# Editing a minibinder against thiamine pyrimidine synthase

The target is thiamine pyrimidine synthase from Alphaproteobacteria.

Target sequence: MKWHRRSFLASLALCCAAAPGSTRAAETPSLPVVRLKLGWIANVQYAGEWIALDRGFFRDQGLDVTWTAGGPNAPDPAVMLAAGRADLSYMSWLPFLDAVARGNDLVILGTEMPRNPLGVISLPAHPVRVPRDLLGLRILAQGVNETTSINAVLAIAGLPRQWTFVPAGFAPDPLLDGQGDAFVGFDTNQKLTLEMMGLKQDRDFIFTNFADLGFVTPAALLVTTRAYLTQNRPRVVAFLRALIQGWTFNETDPAVAARLVVEKYGEDYGFDLDQQILQNRSQIPFTHYRGMPSRPLLSLDRDMMAGPMYAAARAAGRTALPDIDRIADFTVVPEAFKGI

Starting binder: SEEKVDLSPKAGMLAMMIVSGMKKVLNVVTDVAKNHPELMDEEAKEIYAKFKKLFEKLEKSGGVITKEEMKELKESFQELFALAQKLMALLAQ

Predicted starting complex, target first:
Amino acid sequence: MKWHRRSFLASLALCCAAAPGSTRAAETPSLPVVRLKLGWIANVQYAGEWIALDRGFFRDQGLDVTWTAGGPNAPDPAVMLAAGRADLSYMSWLPFLDAVARGNDLVILGTEMPRNPLGVISLPAHPVRVPRDLLGLRILAQGVNETTSINAVLAIAGLPRQWTFVPAGFAPDPLLDGQGDAFVGFDTNQKLTLEMMGLKQDRDFIFTNFADLGFVTPAALLVTTRAYLTQNRPRVVAFLRALIQGWTFNETDPAVAARLVVEKYGEDYGFDLDQQILQNRSQIPFTHYRGMPSRPLLSLDRDMMAGPMYAAARAAGRTALPDIDRIADFTVVPEAFKGI
Amino acid sequence: SEEKVDLSPKAGMLAMMIVSGMKKVLNVVTDVAKNHPELMDEEAKEIYAKFKKLFEKLEKSGGVITKEEMKELKESFQELFALAQKLMALLAQ
Repeated sequence: MKWHRRSFLASLALCCAAAPGSTRAAETPSLPVVRLKLGWIANVQYAGEWIALDRGFFRDQGLDVTWTAGGPNAPDPAVMLAAGRADLSYMSWLPFLDAVARGNDLVILGTEMPRNPLGVISLPAHPVRVPRDLLGLRILAQGVNETTSINAVLAIAGLPRQWTFVPAGFAPDPLLDGQGDAFVGFDTNQKLTLEMMGLKQDRDFIFTNFADLGFVTPAALLVTTRAYLTQNRPRVVAFLRALIQGWTFNETDPAVAARLVVEKYGEDYGFDLDQQILQNRSQIPFTHYRGMPSRPLLSLDRDMMAGPMYAAARAAGRTALPDIDRIADFTVVPEAFKGI
Repeated sequence: SEEKVDLSPKAGMLAMMIVSGMKKVLNVVTDVAKNHPELMDEEAKEIYAKFKKLFEKLEKSGGVITKEEMKELKESFQELFALAQKLMALLAQ
């Protein structure tokens, strides 16, 4: 006992005495952590977040923001929020409503993409230009957001749900060898991949945005639980303020976020720098409302949500919709803009 | 010196997706040439042979080719893809 205690204490005493803790005790205390669950893979789609992380905008607001990627086979964002495994997450409109219908007390805080770049890539043999063109197709899709979007297009058009779900990942190549008739992807991403192979839109493939098919919703809805918002409203406002700064900076130099993705935040994906720059430049218009250039970044539009988005949700079979003010907070983004 | 395009696996996921997509389309036409040679007219044979040669050169180079070779590969791929779509449509009848 005495020998083991003296030997162990000497080792602990040396560690404690040599512990930079006395030196490190003069360091700033750790900042509160905000855990962000991305809705997709860690590409330049999250340019504002990457800049806010790298330039210290979150830390300037007193926050230590950590993040986890989404993507094919990633955990459901609503489950992550409900289980307390994330504080904030990105969701799409119909999956968000379905999560609320399952009993999750979730609140929308803002949107990064009031104009959604999501659409359908199809081939000349079975072109998709109008909703009825989806009927009978085998559609390569990545998950619930994409499948609910297709079903919403059909329901809004008064058409039957007659198509085949073919599970797909990020890459559009299964479309090219006939594993499906169409592929759900971004104007700013998978379409660009096909173009980099030498394929031409309107000759070799067709891209039709879901908005042009009658399903008009934002992408990248920022969501939290009501409990988190109630208990941490100042943190939410601080997060949004830093995120707005990140997206504002991004518009001045789209190459910065693309380099951050390739070299740091998305390095394990092996993204091409030129492709990420092009994606970022292409997506910047989607971060703004059409015809409303002065509307603040990340802001929600109550008239769009309560009007056409609720109408689209009803047409898509969501008939017991809650009061919009129970599922959205229209005040946190305006508060974040105060004093900017 | 000529500018190079790196499509090797170590150039990353985009390079791998491009090469994989091109290979999948080449395999469609290769399978048709083997199992349905009656569908391969002279034009189809020329398109197939041209792309196959360019793609084999890409593979032999370890995925690194000139900008001019990449342009030629992309142009040839566009023709191969159109052929593959035509052939798959004929087989579906």

All structures and binding changes described here were computed, not measured.

## Round 1: M13->I + L14->H

Upon M13->I + L14->H, the complex was predicted to form far less readily, so the starting binder remained the parent sequence. Both edits sat in helix 1. I13 kept the backbone hydrogen bond to target G270 and the contact with F170, but traded Y269 for F271. H14 still reached target D272 and Q275 and added F271, but lost the leucine's contacts with T193 and M196. Binder M88 also left target D177. The loss could not be assigned to either edit alone.

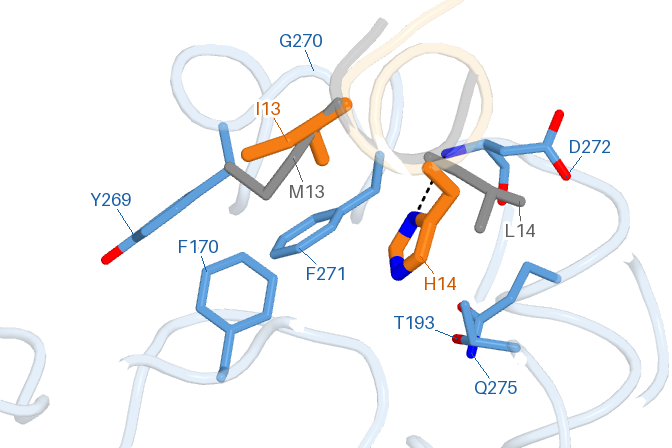
M13->I + L14->H near target F170, G270, F271 and D272, with old side chains in gray, new ones in orange and target residues in blue. These views use one predicted model apiece and draw its polar contacts as dashes; some don't hold up in repeat predictions, and the text doesn't count them.

## Round 2: K74->Y

When K74->Y was introduced, the modelled complex was much weaker, and the edit was dropped. This helix 3 position lay against target M197 and G198 as either residue, but its neighbours changed. Binder Q78 exchanged its hydrogen bond to target D204 for one to the G198 backbone, and binder Q85 lost its bond to the backbone of target L176. The rigid ring may have shifted how the helix sat.

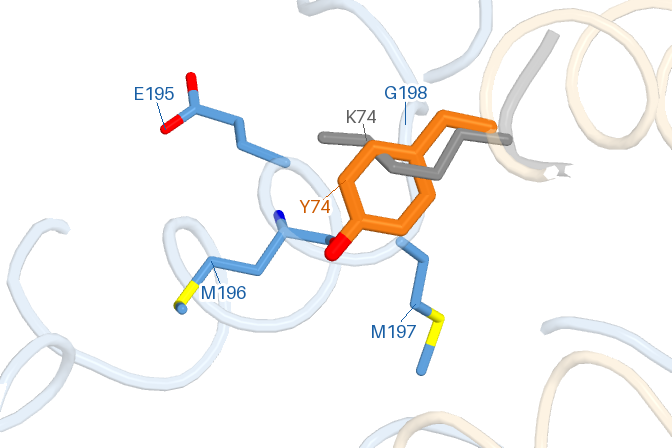
K74->Y beside target M196, M197 and G198.

## Round 3: K24->R + F81->Q

With K24->R + F81->Q, predicted binding deteriorated sharply versus the parent sequence, which was retained. The variant could not be placed reliably on the target. In the parent, K24 in helix 1 had formed a salt bridge with target D173 and touched D177, while F81 in helix 3 had rested on target L123, L176, L199 and D204. Arginine preserves the charge, so putting polar glutamine on a leucine patch seemed the likelier problem, although it was not tested alone.

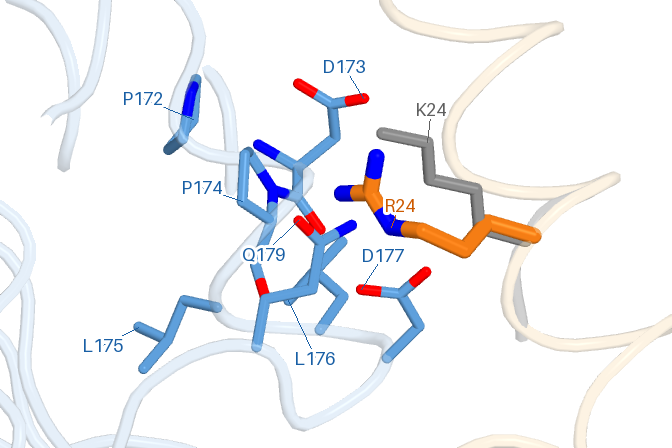
K24->R near target D173 and D177, with the variant laid onto the parent's pose.

## Round 4: V28->I + Q78->R

In this model, V28->I + Q78->R appeared to leave the binder worse at binding the target, and neither edit was kept. I28 in helix 1 touched target D177 just as valine had. In helix 3, R78 replaced the glutamine's hydrogen bond to target D204 with a salt bridge, but also brought positive charge close to target R203. Repulsion may have offset the new pairing. Binder S20 and M88 also lost their respective contacts with target D173 and D177.

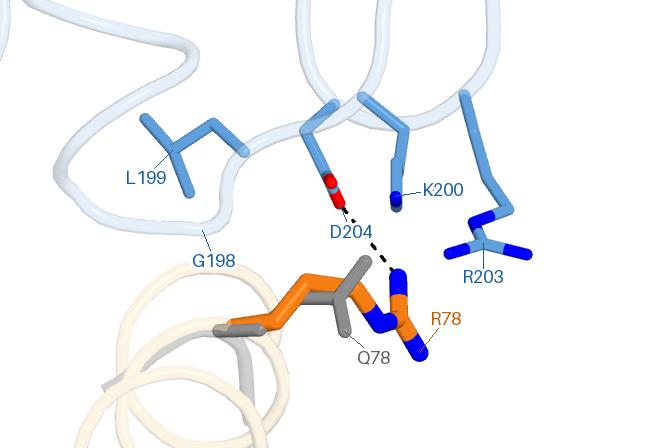
Q78->R beside target R203 and D204.

## Round 5: K74->Q

Upon K74->Q, the complex was predicted to form more readily, and this variant became the parent sequence. Glutamine kept the lysine's contacts with target M197 and G198 and added a hydrogen bond to the backbone of M196, at the end of a target helix. Carbonyls at helix ends often have room for another hydrogen bond. A slim, flexible amide probably suited this spot better than lysine or the bulky tyrosine of round 2.

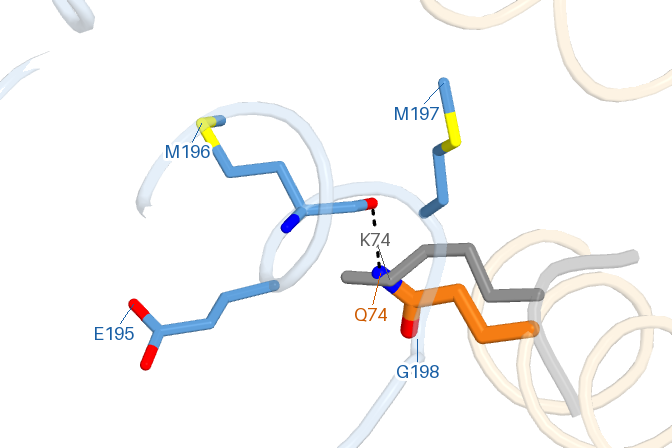
K74->Q beside target M196, M197 and G198.

## Round 6: M17->L + F81->M

When M17->L + F81->M was introduced, the modelled complex was far weaker, so the parent sequence stood. In helix 1, M17 had touched target F170 and A171, whereas L17 reached only A171. M81 retained the target's leucine patch but lost D204, and binder Q85 lost its hydrogen bond to target L176. Both replacements were hydrophobic, which suggested that shape and reach mattered at one or both sites.

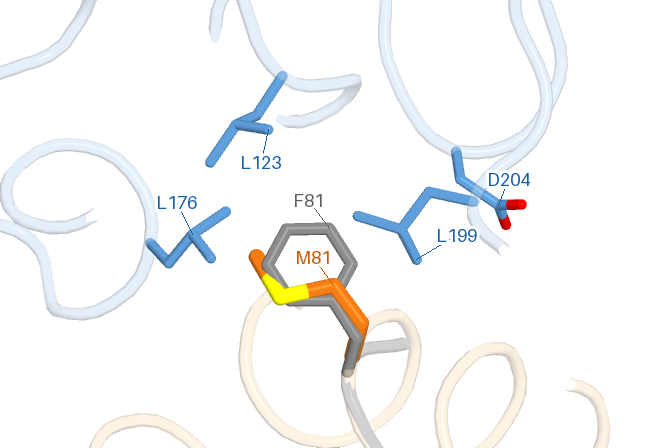
F81->M against target L123, L176, L199 and D204.

## Round 7: K24->S + V25->A

With K24->S + V25->A, predicted binding fell far below that of the parent sequence, and the pair was discarded. No dependable binding arrangement emerged. Serine could not reproduce the K24 salt bridge to target D173, and alanine offered less surface than V25 had presented to target L176. Either loss, or both, could have loosened helix 1.

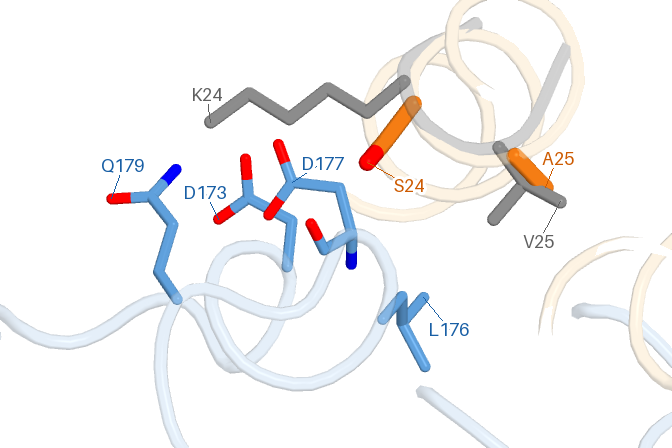
K24->S + V25->A near target D173, L176 and D177, with the variant laid onto the parent's pose.

## Round 8: A15->S

In this model, A15->S appeared to leave the binder about as good at binding the target, and the parent sequence kept its alanine. A15 in helix 1 had made no consistent target contact. Serine only grazed target D272, apparently too lightly to matter.

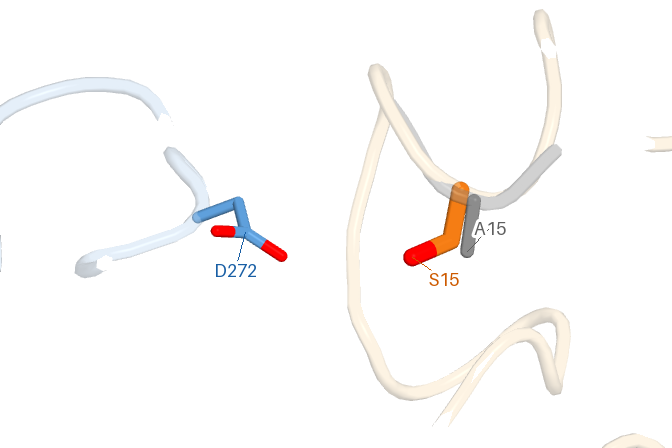
A15->S near target D272.

## Round 9: F77->Y

Upon F77->Y, the complex was predicted to form much less readily, so F77 stayed. Both rings lay against target M197 and L199 from helix 3, and the contacts alone did not explain the drop. One possibility is that the added hydroxyl was pushed into a nonpolar site with no hydrogen-bond partner.

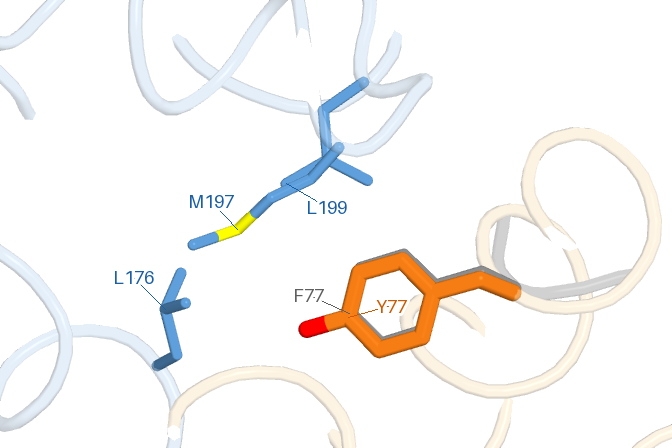
F77->Y beside target L176, M197 and L199.

## Round 10: F81->Y

When F81->Y was introduced, the modelled complex was weaker, and the edit was set aside. Tyrosine gained a hydrogen bond to the backbone of target D204 and kept L176 and L199, but lost L123. The new bond apparently did not make up for less complete coverage of the leucine patch.

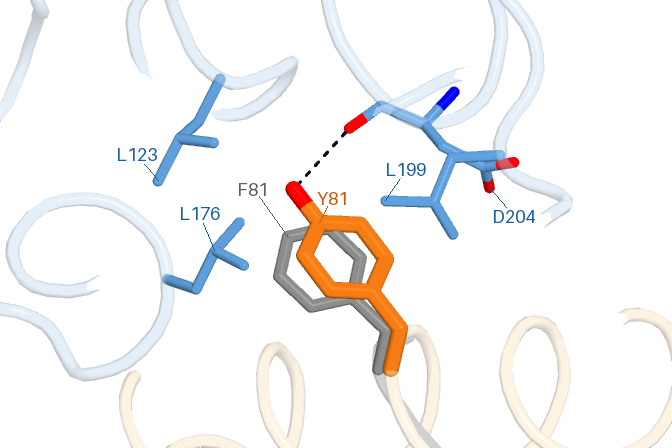
F81->Y among target L123, L176, L199 and D204.

## Round 11: L14->H + M16->E

With L14->H + M16->E, predicted binding improved over the parent sequence, and both edits were carried forward. H14 gave up target T193 and M196, stayed against D272 and Q275, and gained a hydrogen bond from its backbone to D272. Position 16, also in helix 1, made no lasting target contact as either residue.

This stretch of the binder may have settled better against the target loop, but neither edit was isolated. L14->H had also been part of the large loss in round 1, with a different partner edit and parent.

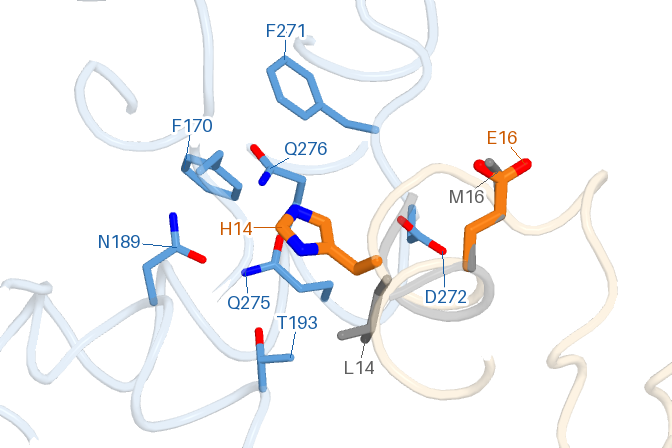
L14->H + M16->E, with target F271, D272 and Q275 nearby.

## Round 12: M13->I + E68->K

In this model, M13->I + E68->K appeared to leave the binder no better or worse at binding the target, so the parent sequence was unchanged. I13 preserved the backbone bond to target G270 and the contact with F271, adding contact with F170 and a backbone hydrogen bond to D272. These extras brought no clear benefit. Position 68 in helix 3 did not engage the target with either charge.

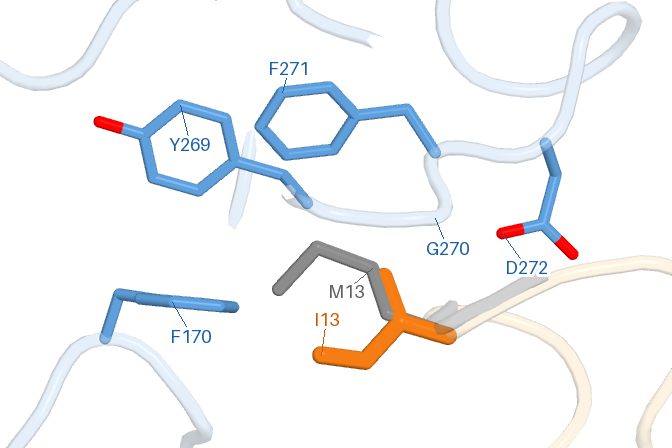
M13->I beside target F170, G270, F271 and D272.

## Round 13: M70->A + F77->M

Upon M70->A + F77->M, the complex was predicted to form less readily, and the pair was not adopted. In helix 3, A70 lost the methionine's faint contact with target M196, while M77 only brushed the M197 and L199 surface that phenylalanine had covered. Binder Q78 moved from target R203 and D204 to G198, and binder Q85 lost its hydrogen bond. Removing the ring was the more plausible cause, given how little M70 had touched.

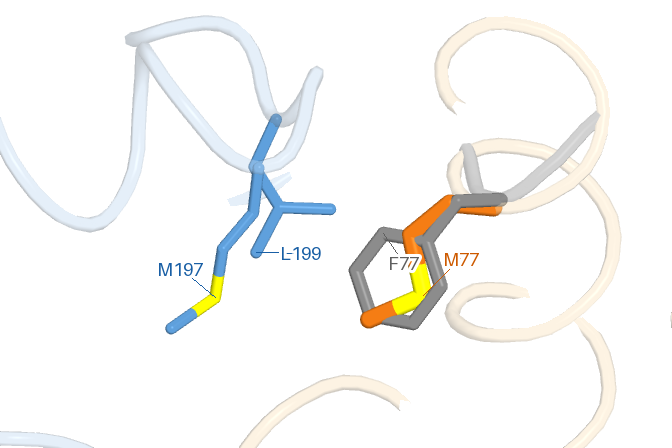
F77->M beside target M197 and L199.

## Round 14: M13->I + M88->K

When M13->I + M88->K was introduced, the modelled complex was essentially no different, and the parent sequence stayed. I13 repeated its contacts from round 12. In helix 3, M88 had rested on target D177, but lysine formed no salt bridge there and merely skimmed G178. Binder Q85 again lost its bond to target L176, so neither that bond nor the M88 contact looked essential.

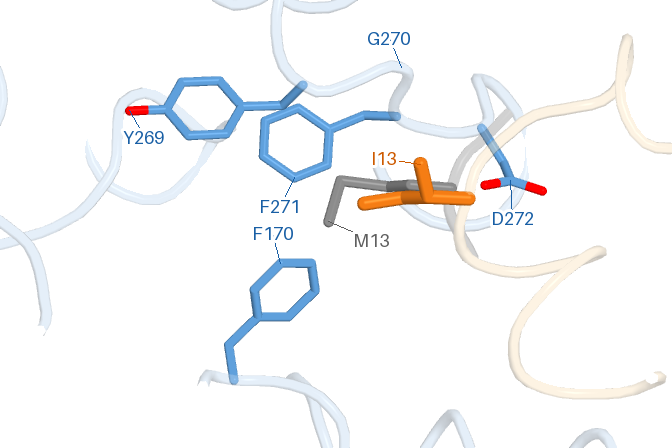
M13->I near target F170, G270, F271 and D272.

## Round 15: A15->S + Q78->A

With A15->S + Q78->A, predicted binding improved, giving a new parent sequence. By this point the backbone of A15 already bonded to target D272, and serine kept that bond while adding another through its hydroxyl. A78 gave up the glutamine's hydrogen bonds to target R203 and D204 and touched that loop only lightly.

Serine may have been better placed than in round 8, or a small residue at 78 may have eased the fit of helix 3. The paired edits could not distinguish these explanations.

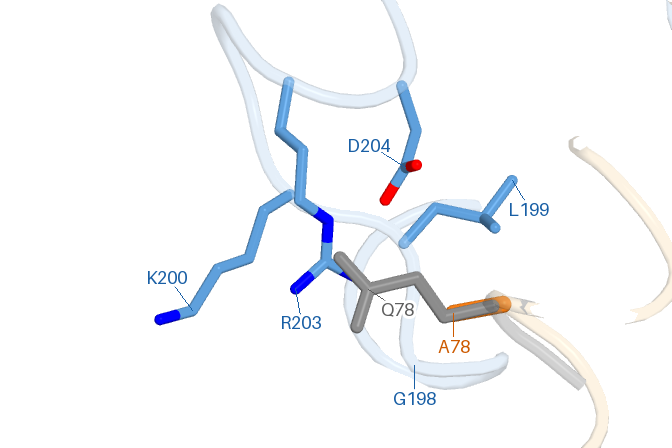
Q78->A near target G198, L199, R203 and D204.

## Round 16: K24->Y + M88->Y

In this model, K24->Y + M88->Y appeared to leave the binder far worse at binding the target, and both edits were dropped. Y24 still touched target D177 but lost the salt bridge to D173, and Y88 made only glancing contact with D177 and G178. Binder V25, V28 and Q85 also lost their holds on target L176 and D177. Lost charge pairing and added bulk could both have lifted the binder off this target helix.

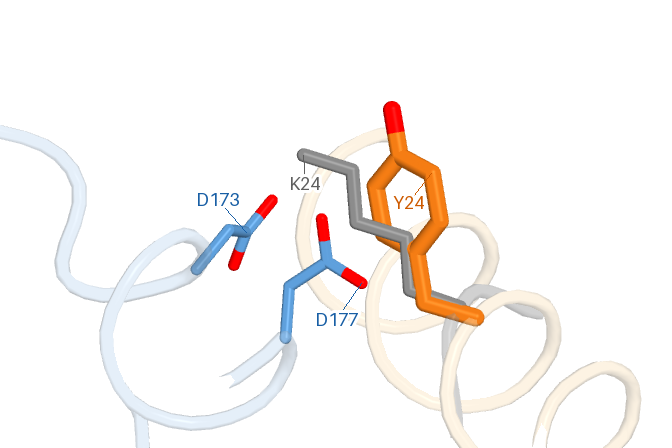
K24->Y beside target D173 and D177.

## Round 17: F77->L + F81->S

Upon F77->L + F81->S, the complex was predicted to form far less readily, and the parent sequence was retained. The variant had no trustworthy placement on the target. The edits removed the neighbouring rings that had covered target L123, L176, M197 and L199, probably leaving too little hydrophobic surface to anchor helix 3.

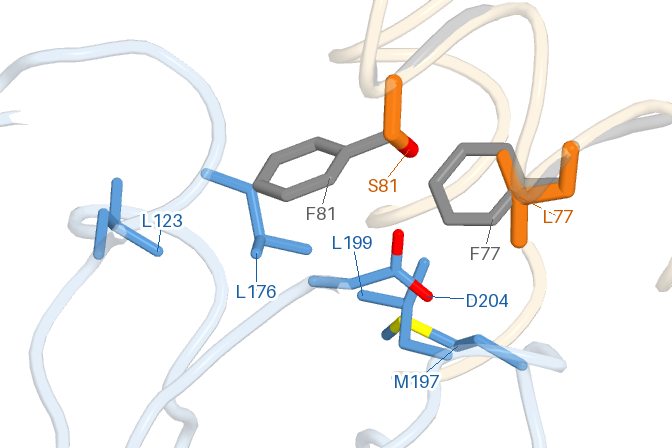
F77->L + F81->S near target L123, L176, M197 and L199, with the variant laid onto the parent's pose.

## The resulting design

The best design came from round 15 and carried L14->H + A15->S + M16->E + K74->Q + Q78->A. It was predicted to bind far better than the starting binder, with a confidently modelled interface.

Final binder: SEEKVDLSPKAGMHSEMIVSGMKKVLNVVTDVAKNHPELMDEEAKEIYAKFKKLFEKLEKSGGVITKEEMKELQESFAELFALAQKLMALLAQ

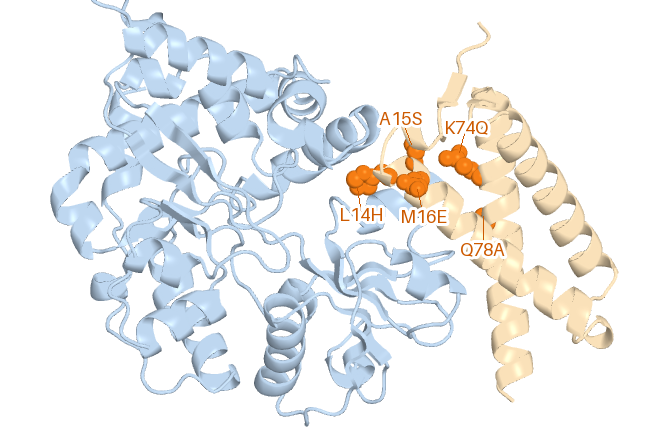
The whole final complex, with the target in pale blue, the binder in pale orange and side chains that differ from the start as orange spheres.

## What this target wants from a binder

In helix 3, the predictions favored phenylalanine at binder positions 77 and 81, covering target L123, L176, M197 and L199. Even tyrosine fared worse at each site, as did every pair of edits that removed either ring. They also favored glutamine at 74, bonding to the target M196 backbone. Alanine at 78 was part of a predicted gain, whereas arginine, close to target R203, was part of a loss.

In helix 1, the predictions favored keeping K24 paired with target D173, with hydrophobic M17 against F170 and A171 and V25 against L176, although these positions were only changed in pairs. Binder residues 13 to 15 held the target's G270 to D272 loop through backbone hydrogen bonds. Methionine or isoleucine served at 13 in the later parents, while H14 and S15 each arrived with a partner edit and could not be credited alone.

The predictions argued against polar groups on the hydrophobic patch, a bulky ring at 74, and trading away a close fit for an extra hydrogen bond or salt bridge.